# Reading a Two-Helix Minibinder Against a DUF86 Domain-Containing Protein

A tryptophan sits in a loop of the target site, where its broad aromatic ring offers a surface for greasy or aromatic partners. Around it lie other aromatic residues, and farther along are acidic and basic ones. The target is a DUF86 domain-containing protein, and the binder is a 65-residue minibinder with two helices.

Target sequence: MSLNPDLIRARCAEIDLSLSRLEEIGRLSRETFLADRDTLDVACYRLLIAIEAALALCFHVSAKRLHQAPEEYAGCFSALEHAGLIPSDLSGRLQQMARFRNLLVHVYWTIDYGRVYDVLTTRLGDLRAFRAAMAGLIE

Starting binder sequence: MSLDQLKFLYRLFLKLAGFYDRQFREVVESGDDDIEARFLRRRYRKAYRRAMRIAAEIRRAIAAQ

Computed backbone of the complex, before any changes:
Amino acid sequence: MSLNPDLIRARCAEIDLSLSRLEEIGRLSRETFLADRDTLDVACYRLLIAIEAALALCFHVSAKRLHQAPEEYAGCFSALEHAGLIPSDLSGRLQQMARFRNLLVHVYWTIDYGRVYDVLTTRLGDLRAFRAAMAGLIE
Amino acid sequence: MSLDQLKFLYRLFLKLAGFYDRQFREVVESGDDDIEARFLRRRYRKAYRRAMRIAAEIRRAIAAQ
Repeated sequence: MSLNPDLIRARCAEIDLSLSRLEEIGRLSRETFLADRDTLDVACYRLLIAIEAALALCFHVSAKRLHQAPEEYAGCFSALEHAGLIPSDLSGRLQQMARFRNLLVHVYWTIDYGRVYDVLTTRLGDLRAFRAAMAGLIE
Repeated sequence: MSLDQLKFLYRLFLKLAGFYDRQFREVVESGDDDIEARFLRRRYRKAYRRAMRIAAEIRRAIAAQ
């Protein structure tokens, strides 16, 4: 039951790449961000990809280290929290981000692009912290 | 919903479908068949199908404009 270091490194690299793009976009004013459709497209896509990479990391560790197969996205972060691998506050914020991701991909007609901007400017640190915690598992 | 917004969403969901298709293929090509591989195959296949269904819905809404 061993972690796959190459998989973990690859998912961390995807998070890093997406965060770099999102941080650049987050330097734009709210007004500029909301007015530019190409920027919105990149931001939504990169945020979704970053969250998917975090979920893949989460499930990999849950399956290989904890021998658990959570049935839903949020359950994965909770499993890591209960095992002491991430703090409860980080787990809660990541679960909220996973639920936000679900809204973006399931209920597209209700997408709140102001909310996307809020995530880009205030919550990317949670993905970075998660990425760091997962990388720490392989040294 | 404006035509520009629908075109934006159409492109977004086509890109997501491509991403999920690529992720699905990566798991299949690994040859793994443990609990993780089965979960990821199911998850990515469902996500691909949903993204394609949504893209098709948006394309029809564009055509109705």

That tryptophan is the target's Trp109. The structures here are models, and every verdict on binding comes from a computed prediction, not a measurement. Each step changes the parent, the best design so far. Substitutions are carried forward only if the new design ranks higher.

## 1. Positions 8 and 11

Problem: Both residues lie on helix 1. The step combines phenylalanine 8 to tyrosine with arginine 11 to methionine. Does a hydroxyl at one position, and the loss of a charge at the other, help?

Solution: The pair ranks lower, so the parent stays. Phe8 packs against the target's Leu40, Asp41 and Tyr113. Tyr8 keeps Asp41, adds Arg37 and hydrogen-bonds to Asp38, but leaves Leu40 and Tyr113. Binder Arg11 only grazes Asp38 and Asp41, and Met11 makes no steady contact. Lost greasy packing may matter, though the two effects cannot be separated.

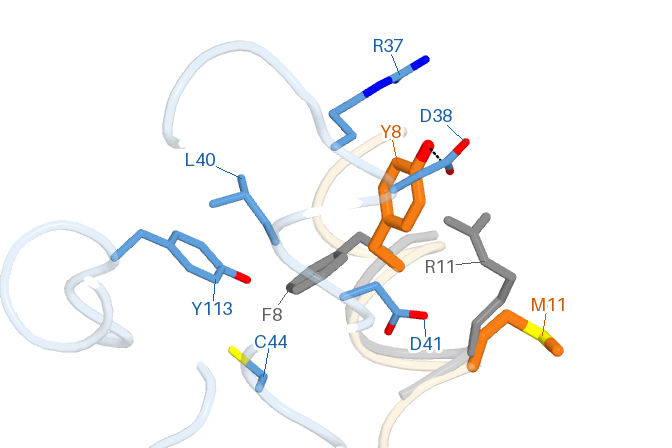
Close-up of phenylalanine 8 to tyrosine and arginine 11 to methionine, with old side chains gray, new ones orange, and the target's Arg37, Asp38, Leu40, Asp41, Cys44 and Tyr113 blue. These views use one predicted model apiece and draw its polar contacts as dashes; the discussion ignores those that don't recur across predictions.

## 2. Position 12

Problem: Leucine 12 to methionine, on helix 1, swaps a branched greasy side chain for a longer, more flexible one. Is that an even trade?

Solution: The variant underperforms the parent in silico and is dropped. Both Leu12 and Met12 pack on the target's Cys44 and Tyr45, so the direct contacts do not explain the result. Nearby, Phe8 trades Leu40 and Tyr113 for Arg37 and Asp38.

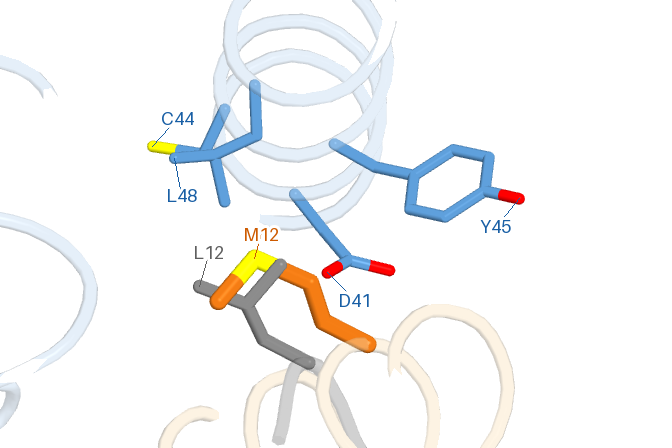
Close-up of leucine 12 to methionine, with the target's Asp41, Cys44, Tyr45 and Leu48.

## 3. Position 13

Problem: Phenylalanine 13 to glutamate puts a negative charge in place of an aromatic ring on helix 1. Can this part of the site accept it?

Solution: Computed binding goes down sharply, and the parent stays. Phe13 packs on the target's Val105 and Tyr108; Glu13 scarcely meets Val105, and the whole binder shifts in the model. A likely reason is that a charged side chain is a poor match for greasy Val105.

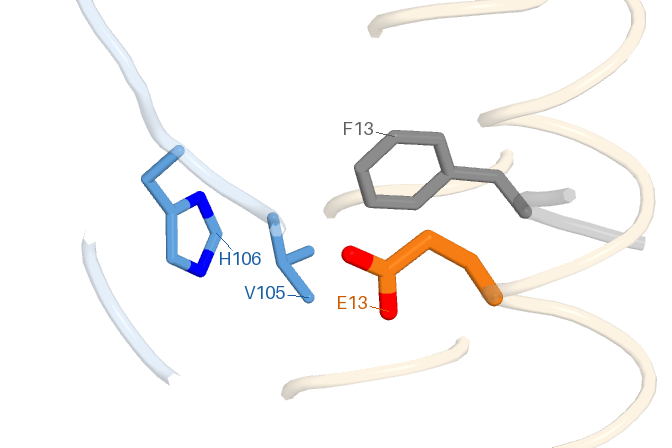
Close-up of phenylalanine 13 to glutamate, the old binder laid onto the new pose, with the target's Val105 and His106.

## 4. Position 57

Problem: Near the end of helix 2, glutamate 57 to valine replaces a charged side chain with a small greasy one. Which does the site prefer?

Solution: Neither, clearly: the variant ranks about level, and the parent is kept. Glu57 hydrogen-bonds to the target's Tyr108, while Val57 packs on Trp109 instead. One plausible reading is that the new greasy contact offsets the lost polar one.

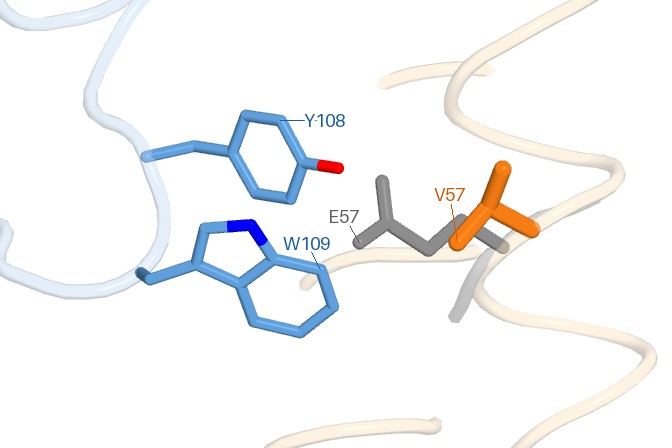
Close-up of glutamate 57 to valine, with the target's Tyr108 and Trp109.

## 5. Position 50

Problem: Arginine 50 to lysine, on helix 2, keeps the positive charge but changes the group that carries it. Does the difference register?

Solution: Hardly at all; predicted binding is essentially unchanged, and the parent stays. Both side chains hydrogen-bond to the target's His106 and pack on it, which probably explains the tie.

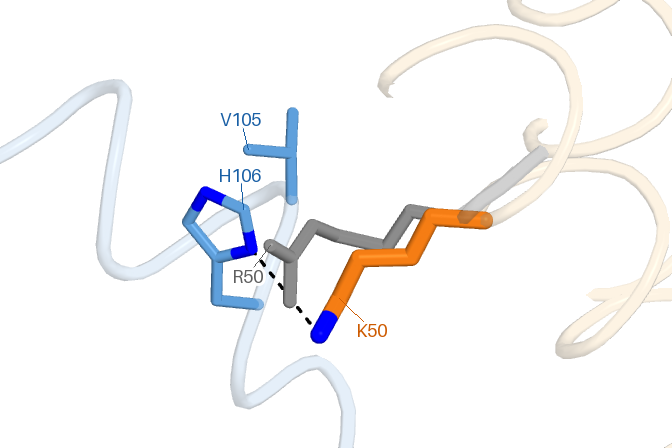
Close-up of arginine 50 to lysine, with the target's Val105 and His106.

## 6. Position 43

Problem: Arginine 43 to tyrosine, on helix 2, gives up a positive charge for an aromatic ring with a hydroxyl. What happens to the ranking?

Solution: It rises, and Tyr43 joins the parent. Arg43 forms a salt bridge with the target's Glu52 and both packs on and hydrogen-bonds to Tyr73, but lies close to the like-charged Arg101. Tyr43 hydrogen-bonds to Glu52 and Arg101 and packs on Glu52 and Tyr73. Relief from the positive-positive pairing is a likely part of the gain.

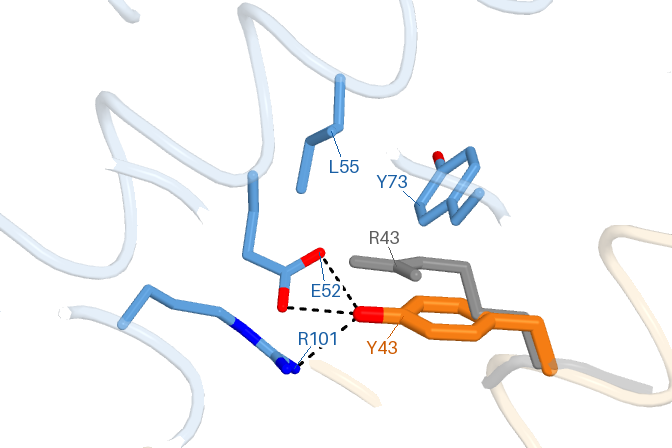
Close-up of arginine 43 to tyrosine, with the target's Glu52, Leu55, Tyr73 and Arg101.

## 7. Positions 23 and 36

Problem: This step joins glutamine 23 to serine, on helix 1, with glutamate 36 to lysine, on helix 2. The first shortens a polar side chain; the second reverses a charge. Does the complex tolerate both?

Solution: The predicted effect is strongly negative, and the parent stays. In the parent, Gln23 only brushes the target's Arg11, whereas Glu36 forms a salt bridge with Lys64, hydrogen-bonds to His60 and packs on Phe59 and His60. The variant yields no reliable model of the complex. Repulsion between Lys36 and the target's Lys64 is a reasonable suspect, but the pair is untested separately.

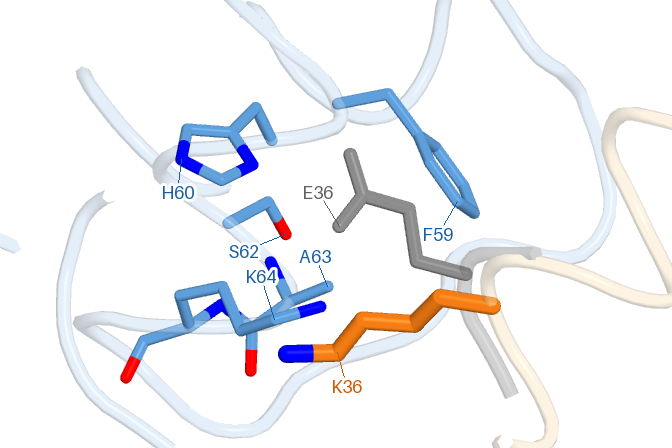
Close-up of glutamate 36 to lysine, the variant laid onto the earlier design's pose, with the target's Phe59, His60, Ser62, Ala63 and Lys64.

## 8. Positions 5 and 23

Problem: Two glutamines on helix 1 become charged: glutamine 5 to glutamate and glutamine 23 to arginine. Do the charges find partners?

Solution: The pair outperforms the parent in silico, and both substitutions carry forward. Gln5 grazes the target's Arg37, and Glu5 has no steady contact here. Gln23 lightly touches the target's Arg11; Arg23 packs on it despite the like charge and forms a salt bridge with Glu14. That salt bridge may help, but the step does not divide the credit.

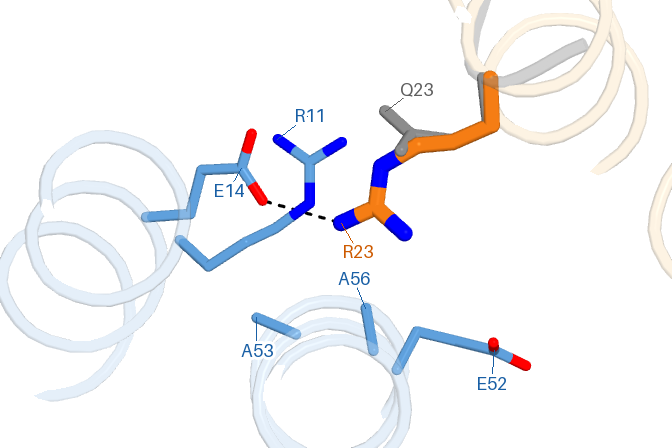
Close-up of glutamine 23 to arginine, with the target's Arg11, Glu14, Glu52, Ala53 and Ala56.

## 9. Position 44

Problem: Tyrosine 44 to alanine, on helix 2, removes a large aromatic side chain. How much does the complex miss it?

Solution: A great deal, by prediction: the variant ranks far lower, and the parent stays. Yet Tyr44 makes only light contact with the target's Glu52, Ala56 and Tyr73, too little to explain the drop. Elsewhere, the binder's Leu9 and Phe13 lose their packing on Tyr108. Tyr44 may support the binder's own shape, but the contacts cannot show this.

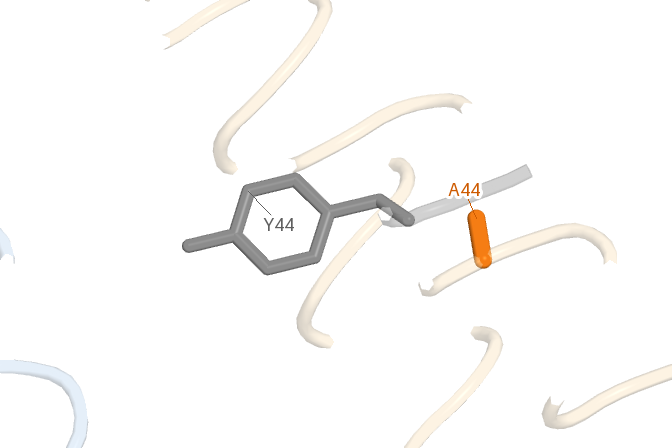
Close-up of tyrosine 44 to alanine, the old binder laid onto the new pose; no target residue is close enough to be drawn.

## 10. Position 54

Problem: Isoleucine 54 to glutamine, on helix 2, exchanges a greasy side chain for a polar one. Is greasiness essential here?

Solution: Apparently not; the variant is predicted to bind about as well, and the parent stays. Ile54 packs on the target's His106 and Tyr108. Gln54 packs on His106 and Val107, and its side chain hydrogen-bonds to the backbone of Tyr108. This polar contact may make up for the lost packing.

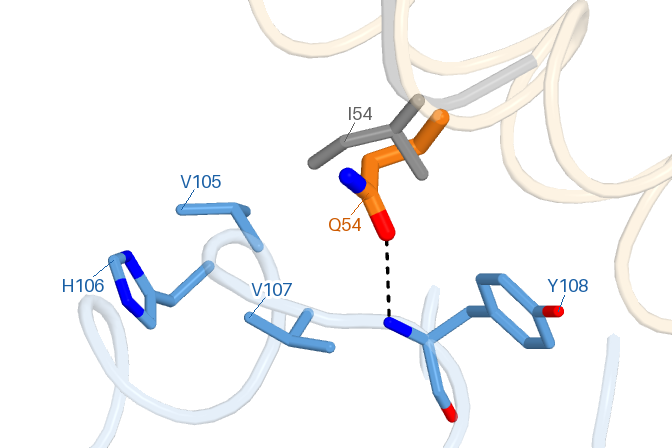
Close-up of isoleucine 54 to glutamine, with the target's Val105, His106, Val107 and Tyr108.

## 11. Positions 26 and 36

Problem: Glutamate 26 to arginine, on helix 1, is joined to glutamate 36 to leucine, on helix 2. Two negative charges vanish and one positive charge appears. Does that upset the balance?

Solution: Overall, there is little predicted change, and the parent stays. Glu26 pairs with the target's Arg11, while Arg26 sits near its like charge. Leu36 gives up the salt bridge with Lys64 and the hydrogen bond to His60 but still packs on Phe59, His60 and Ala63. That retained packing may cushion the loss, though opposing effects could be hidden in the pair.

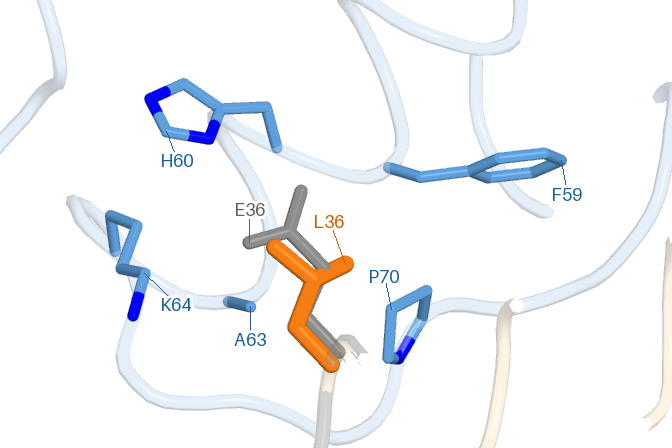
Close-up of glutamate 36 to leucine, with the target's Phe59, His60, Ala63, Lys64 and Pro70.

## 12. Position 16

Problem: Leucine 16 to phenylalanine, on helix 1, enlarges a greasy side chain. Is there room for the ring?

Solution: The model finds room: this substitution is predicted to stabilize the complex and enters the parent. Leu16 packs on the target's Tyr45 and Leu48. Phe16 keeps both and reaches Cys44 and Val105, so its greater greasy surface is a likely reason.

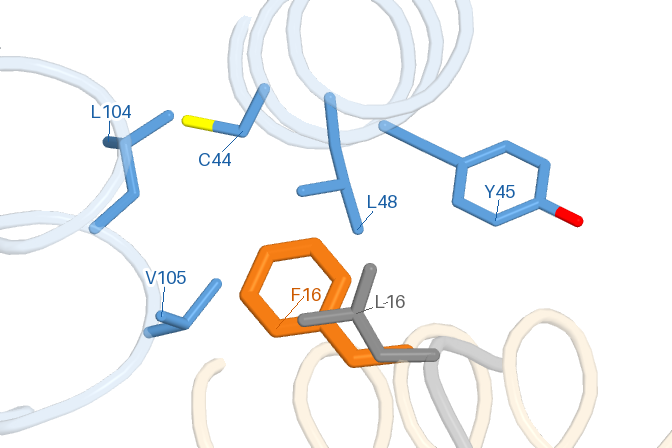
Close-up of leucine 16 to phenylalanine, with the target's Cys44, Tyr45, Leu48, Leu104 and Val105.

## 13. Positions 20 and 39

Problem: Tyrosine 20 to lysine, on helix 1, accompanies phenylalanine 39 to leucine, on helix 2. Can a charge and a smaller greasy group replace two aromatic rings?

Solution: Not in this combination, which ranks lower and leaves the parent unchanged. Tyr20 packs on the target's Leu48 and Glu52 and hydrogen-bonds to Glu52. Lys20 forms a salt bridge with Glu52 but sits near like-charged Arg101. Phe39 packs on Phe59 and Tyr73; Leu39 keeps Phe59 and swaps Tyr73 for Ala69. Lost aromatic packing may contribute, with the shares unknown.

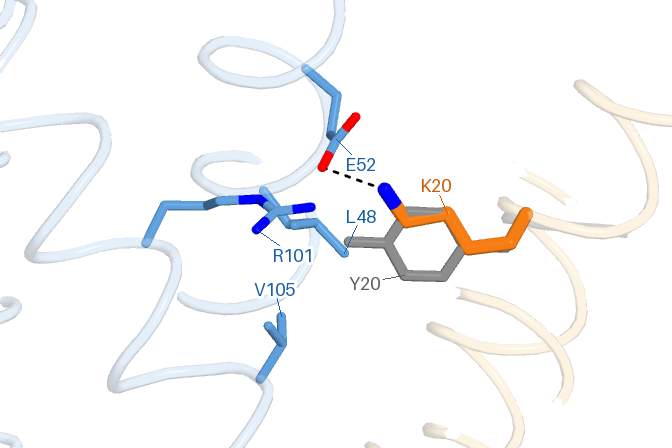
Close-up of tyrosine 20 to lysine, with the target's Leu48, Glu52, Arg101 and Val105.

## 14. Positions 16 and 43

Problem: Phenylalanine 16 to leucine restores the starting residue on helix 1, while tyrosine 43 to asparagine shortens a side chain on helix 2. Does the pair hold its rank?

Solution: It slips below the parent, which stays. Leu16 loses the target's Cys44 and Val105. Asn43 barely reaches Tyr73 and gives up Tyr43's hydrogen bonds to Glu52 and Arg101. Both replacements are smaller, and reduced contact probably contributes, but neither can be blamed alone.

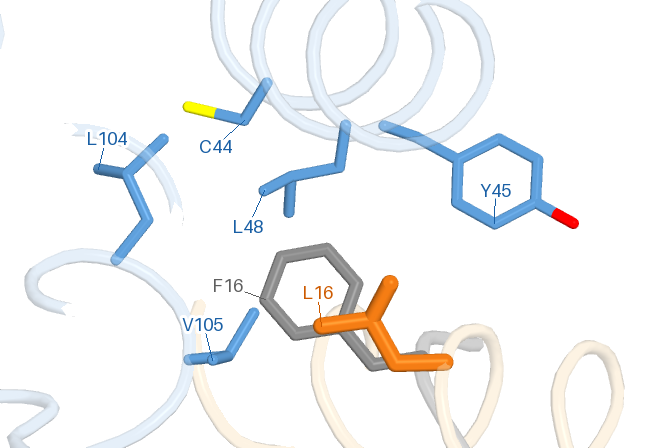
Close-up of phenylalanine 16 to leucine, with the target's Cys44, Tyr45, Leu48, Leu104 and Val105.

## 15. Positions 43 and 59

Problem: On helix 2, tyrosine 43 to arginine restores the starting residue, alongside arginine 59 to tyrosine. Does the old residue suit the newer parent?

Solution: The pair is predicted to destabilize the complex badly, and the parent stays. Arg43 keeps Tyr73 but loses Glu52 and again lies near the target's like-charged Arg101. Position 59 has no steady target contact either way. The binder's Leu9 and Phe13 also lose Tyr108. Charge repulsion at position 43 may contribute, but the step does not isolate it.

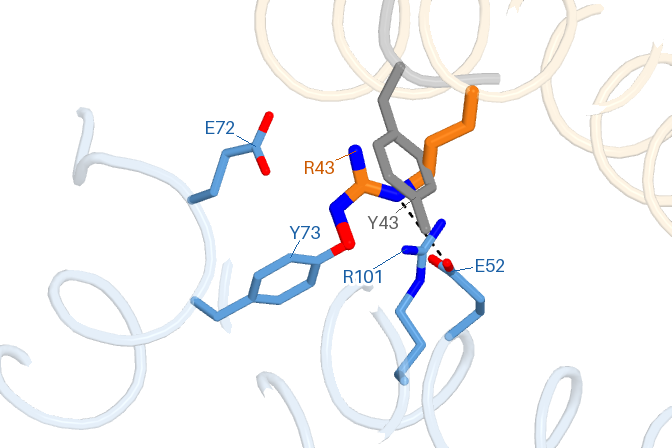
Close-up of tyrosine 43 to arginine, the old binder laid onto the new pose, with the target's Glu52, Glu72, Tyr73 and Arg101.

## 16. Positions 5 and 58

Problem: Glutamate 5 to tyrosine, on helix 1, comes with isoleucine 58 to serine, on helix 2. One side chain grows and the other shrinks. Which way does the balance tip?

Solution: It stays nearly level, so the parent is retained. Glu5 packs on the target's Arg37; Tyr5 also packs on Tyr113 and hydrogen-bonds to it and to the backbone of Tyr108. Ser58 loses Ile58's packing on Tyr108. Gains at one end may offset the loss at the other.

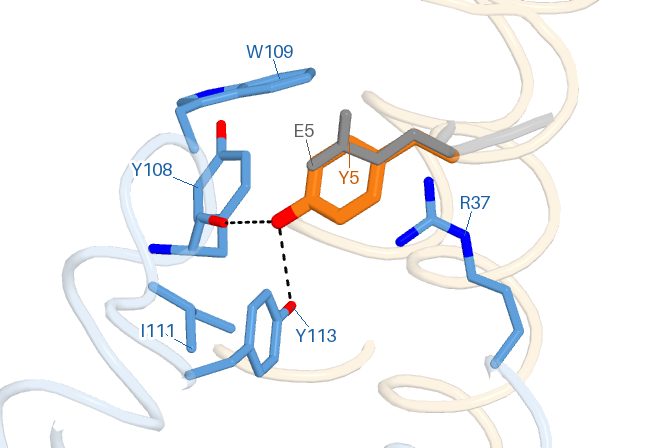
Close-up of glutamate 5 to tyrosine, with the target's Arg37, Tyr108, Trp109, Ile111 and Tyr113.

## 17. Position 58

Problem: Isoleucine 58 to arginine puts a long, charged side chain near the end of helix 2. Can this position take it?

Solution: Computed binding falls steeply, and the parent stays. Arg58, like Ser58 in the previous step, has no steady target contact, so losing Ile58's hold on Tyr108 may not be the whole story. Arginine's bulk or charge could be the added problem. Leu9 and Phe13 again lose Tyr108.

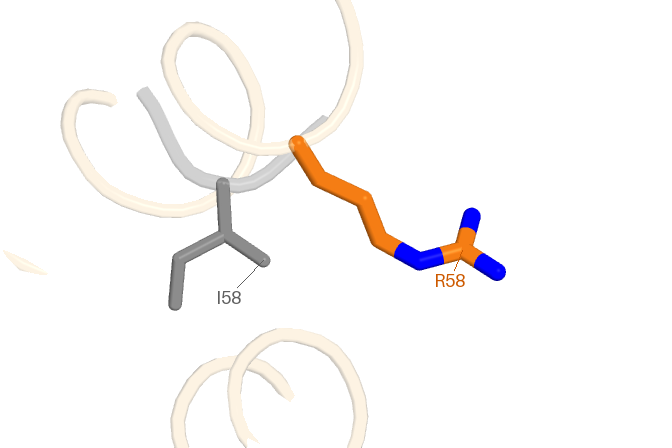
Close-up of isoleucine 58 to arginine, the old binder laid onto the new pose; no target residue is close enough to be drawn.

## 18. Position 23

Problem: Arginine 23 to lysine, on helix 1, preserves the positive charge in a different side chain. Is arginine itself required?

Solution: The prediction sees little difference, and the parent stays. Lys23 keeps the salt bridge with the target's Glu14 and remains near the like-charged Arg11, though it no longer packs on Arg11. The shared salt bridge probably accounts for the similar ranking.

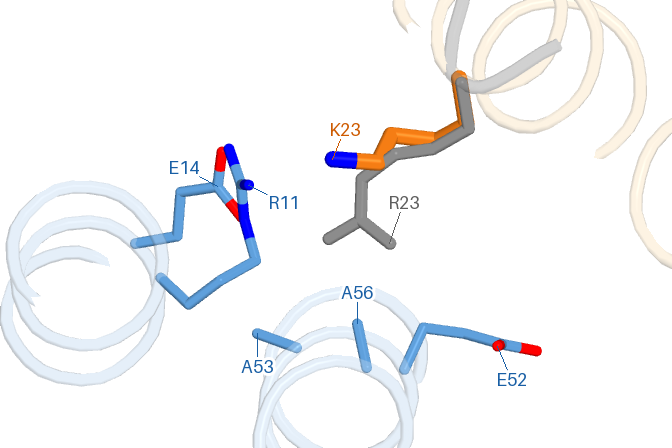
Close-up of arginine 23 to lysine, with the target's Arg11, Glu14, Glu52, Ala53 and Ala56.

## The final design

The overall best is the parent established in step 12. It carries Glu5, Phe16, Arg23 and Tyr43, and ranks far higher than the starting design.

Final binder sequence: MSLDELKFLYRLFLKFAGFYDRRFREVVESGDDDIEARFLRRYYRKAYRRAMRIAAEIRRAIAAQ

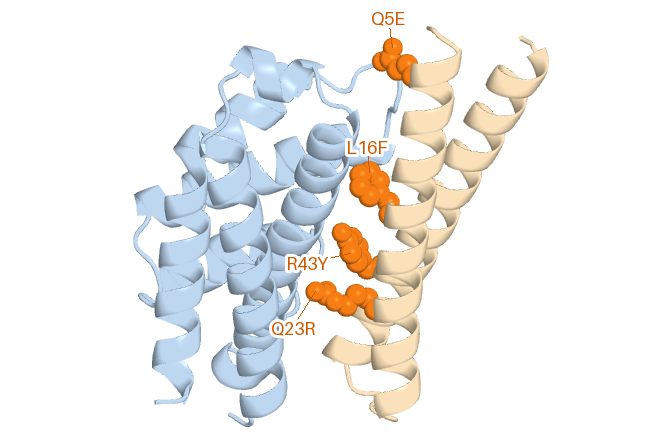
The whole final complex, with the target pale blue, the binder pale orange, and side chains that differ from the start shown as orange spheres.

## What this target wants from a binder

The predictions favor a greasy, partly aromatic face on helix 1. Phe16 spans the target's Cys44, Tyr45, Leu48 and Val105, while Phe13 meets Val105, Tyr108 and Ile111. A negative charge at position 13 is best avoided. Leucine is preferred to methionine at position 12, for reasons the contacts leave open. Phe8 is worth keeping, though its tyrosine variant was tested only alongside another substitution.

On helix 2, position 43 favors tyrosine, which can meet Glu52, Tyr73 and Arg101 without adding a positive charge beside Arg101. Tyr44 also deserves protection despite its slight target contact. Position 58 should avoid arginine; serine appears tolerable, but only in a pair that may hide its cost.

Charge matters by location. A positive residue at position 23 can pair with the target's Glu14, and arginine and lysine perform alike. At position 36, glutamate suits Lys64 and His60; leucine may be tolerated, while lysine is a risk not tested alone. Positions 50, 54 and 57 accept the replacements tried with little predicted change.

One pattern links several steps: in three of the steep declines, at position 44, at 43 with 59, and at 58, Leu9 and Phe13 lose their packing on Tyr108. Keeping that contact is a sensible check on any new design, though it may be a symptom of the decline and not its cause.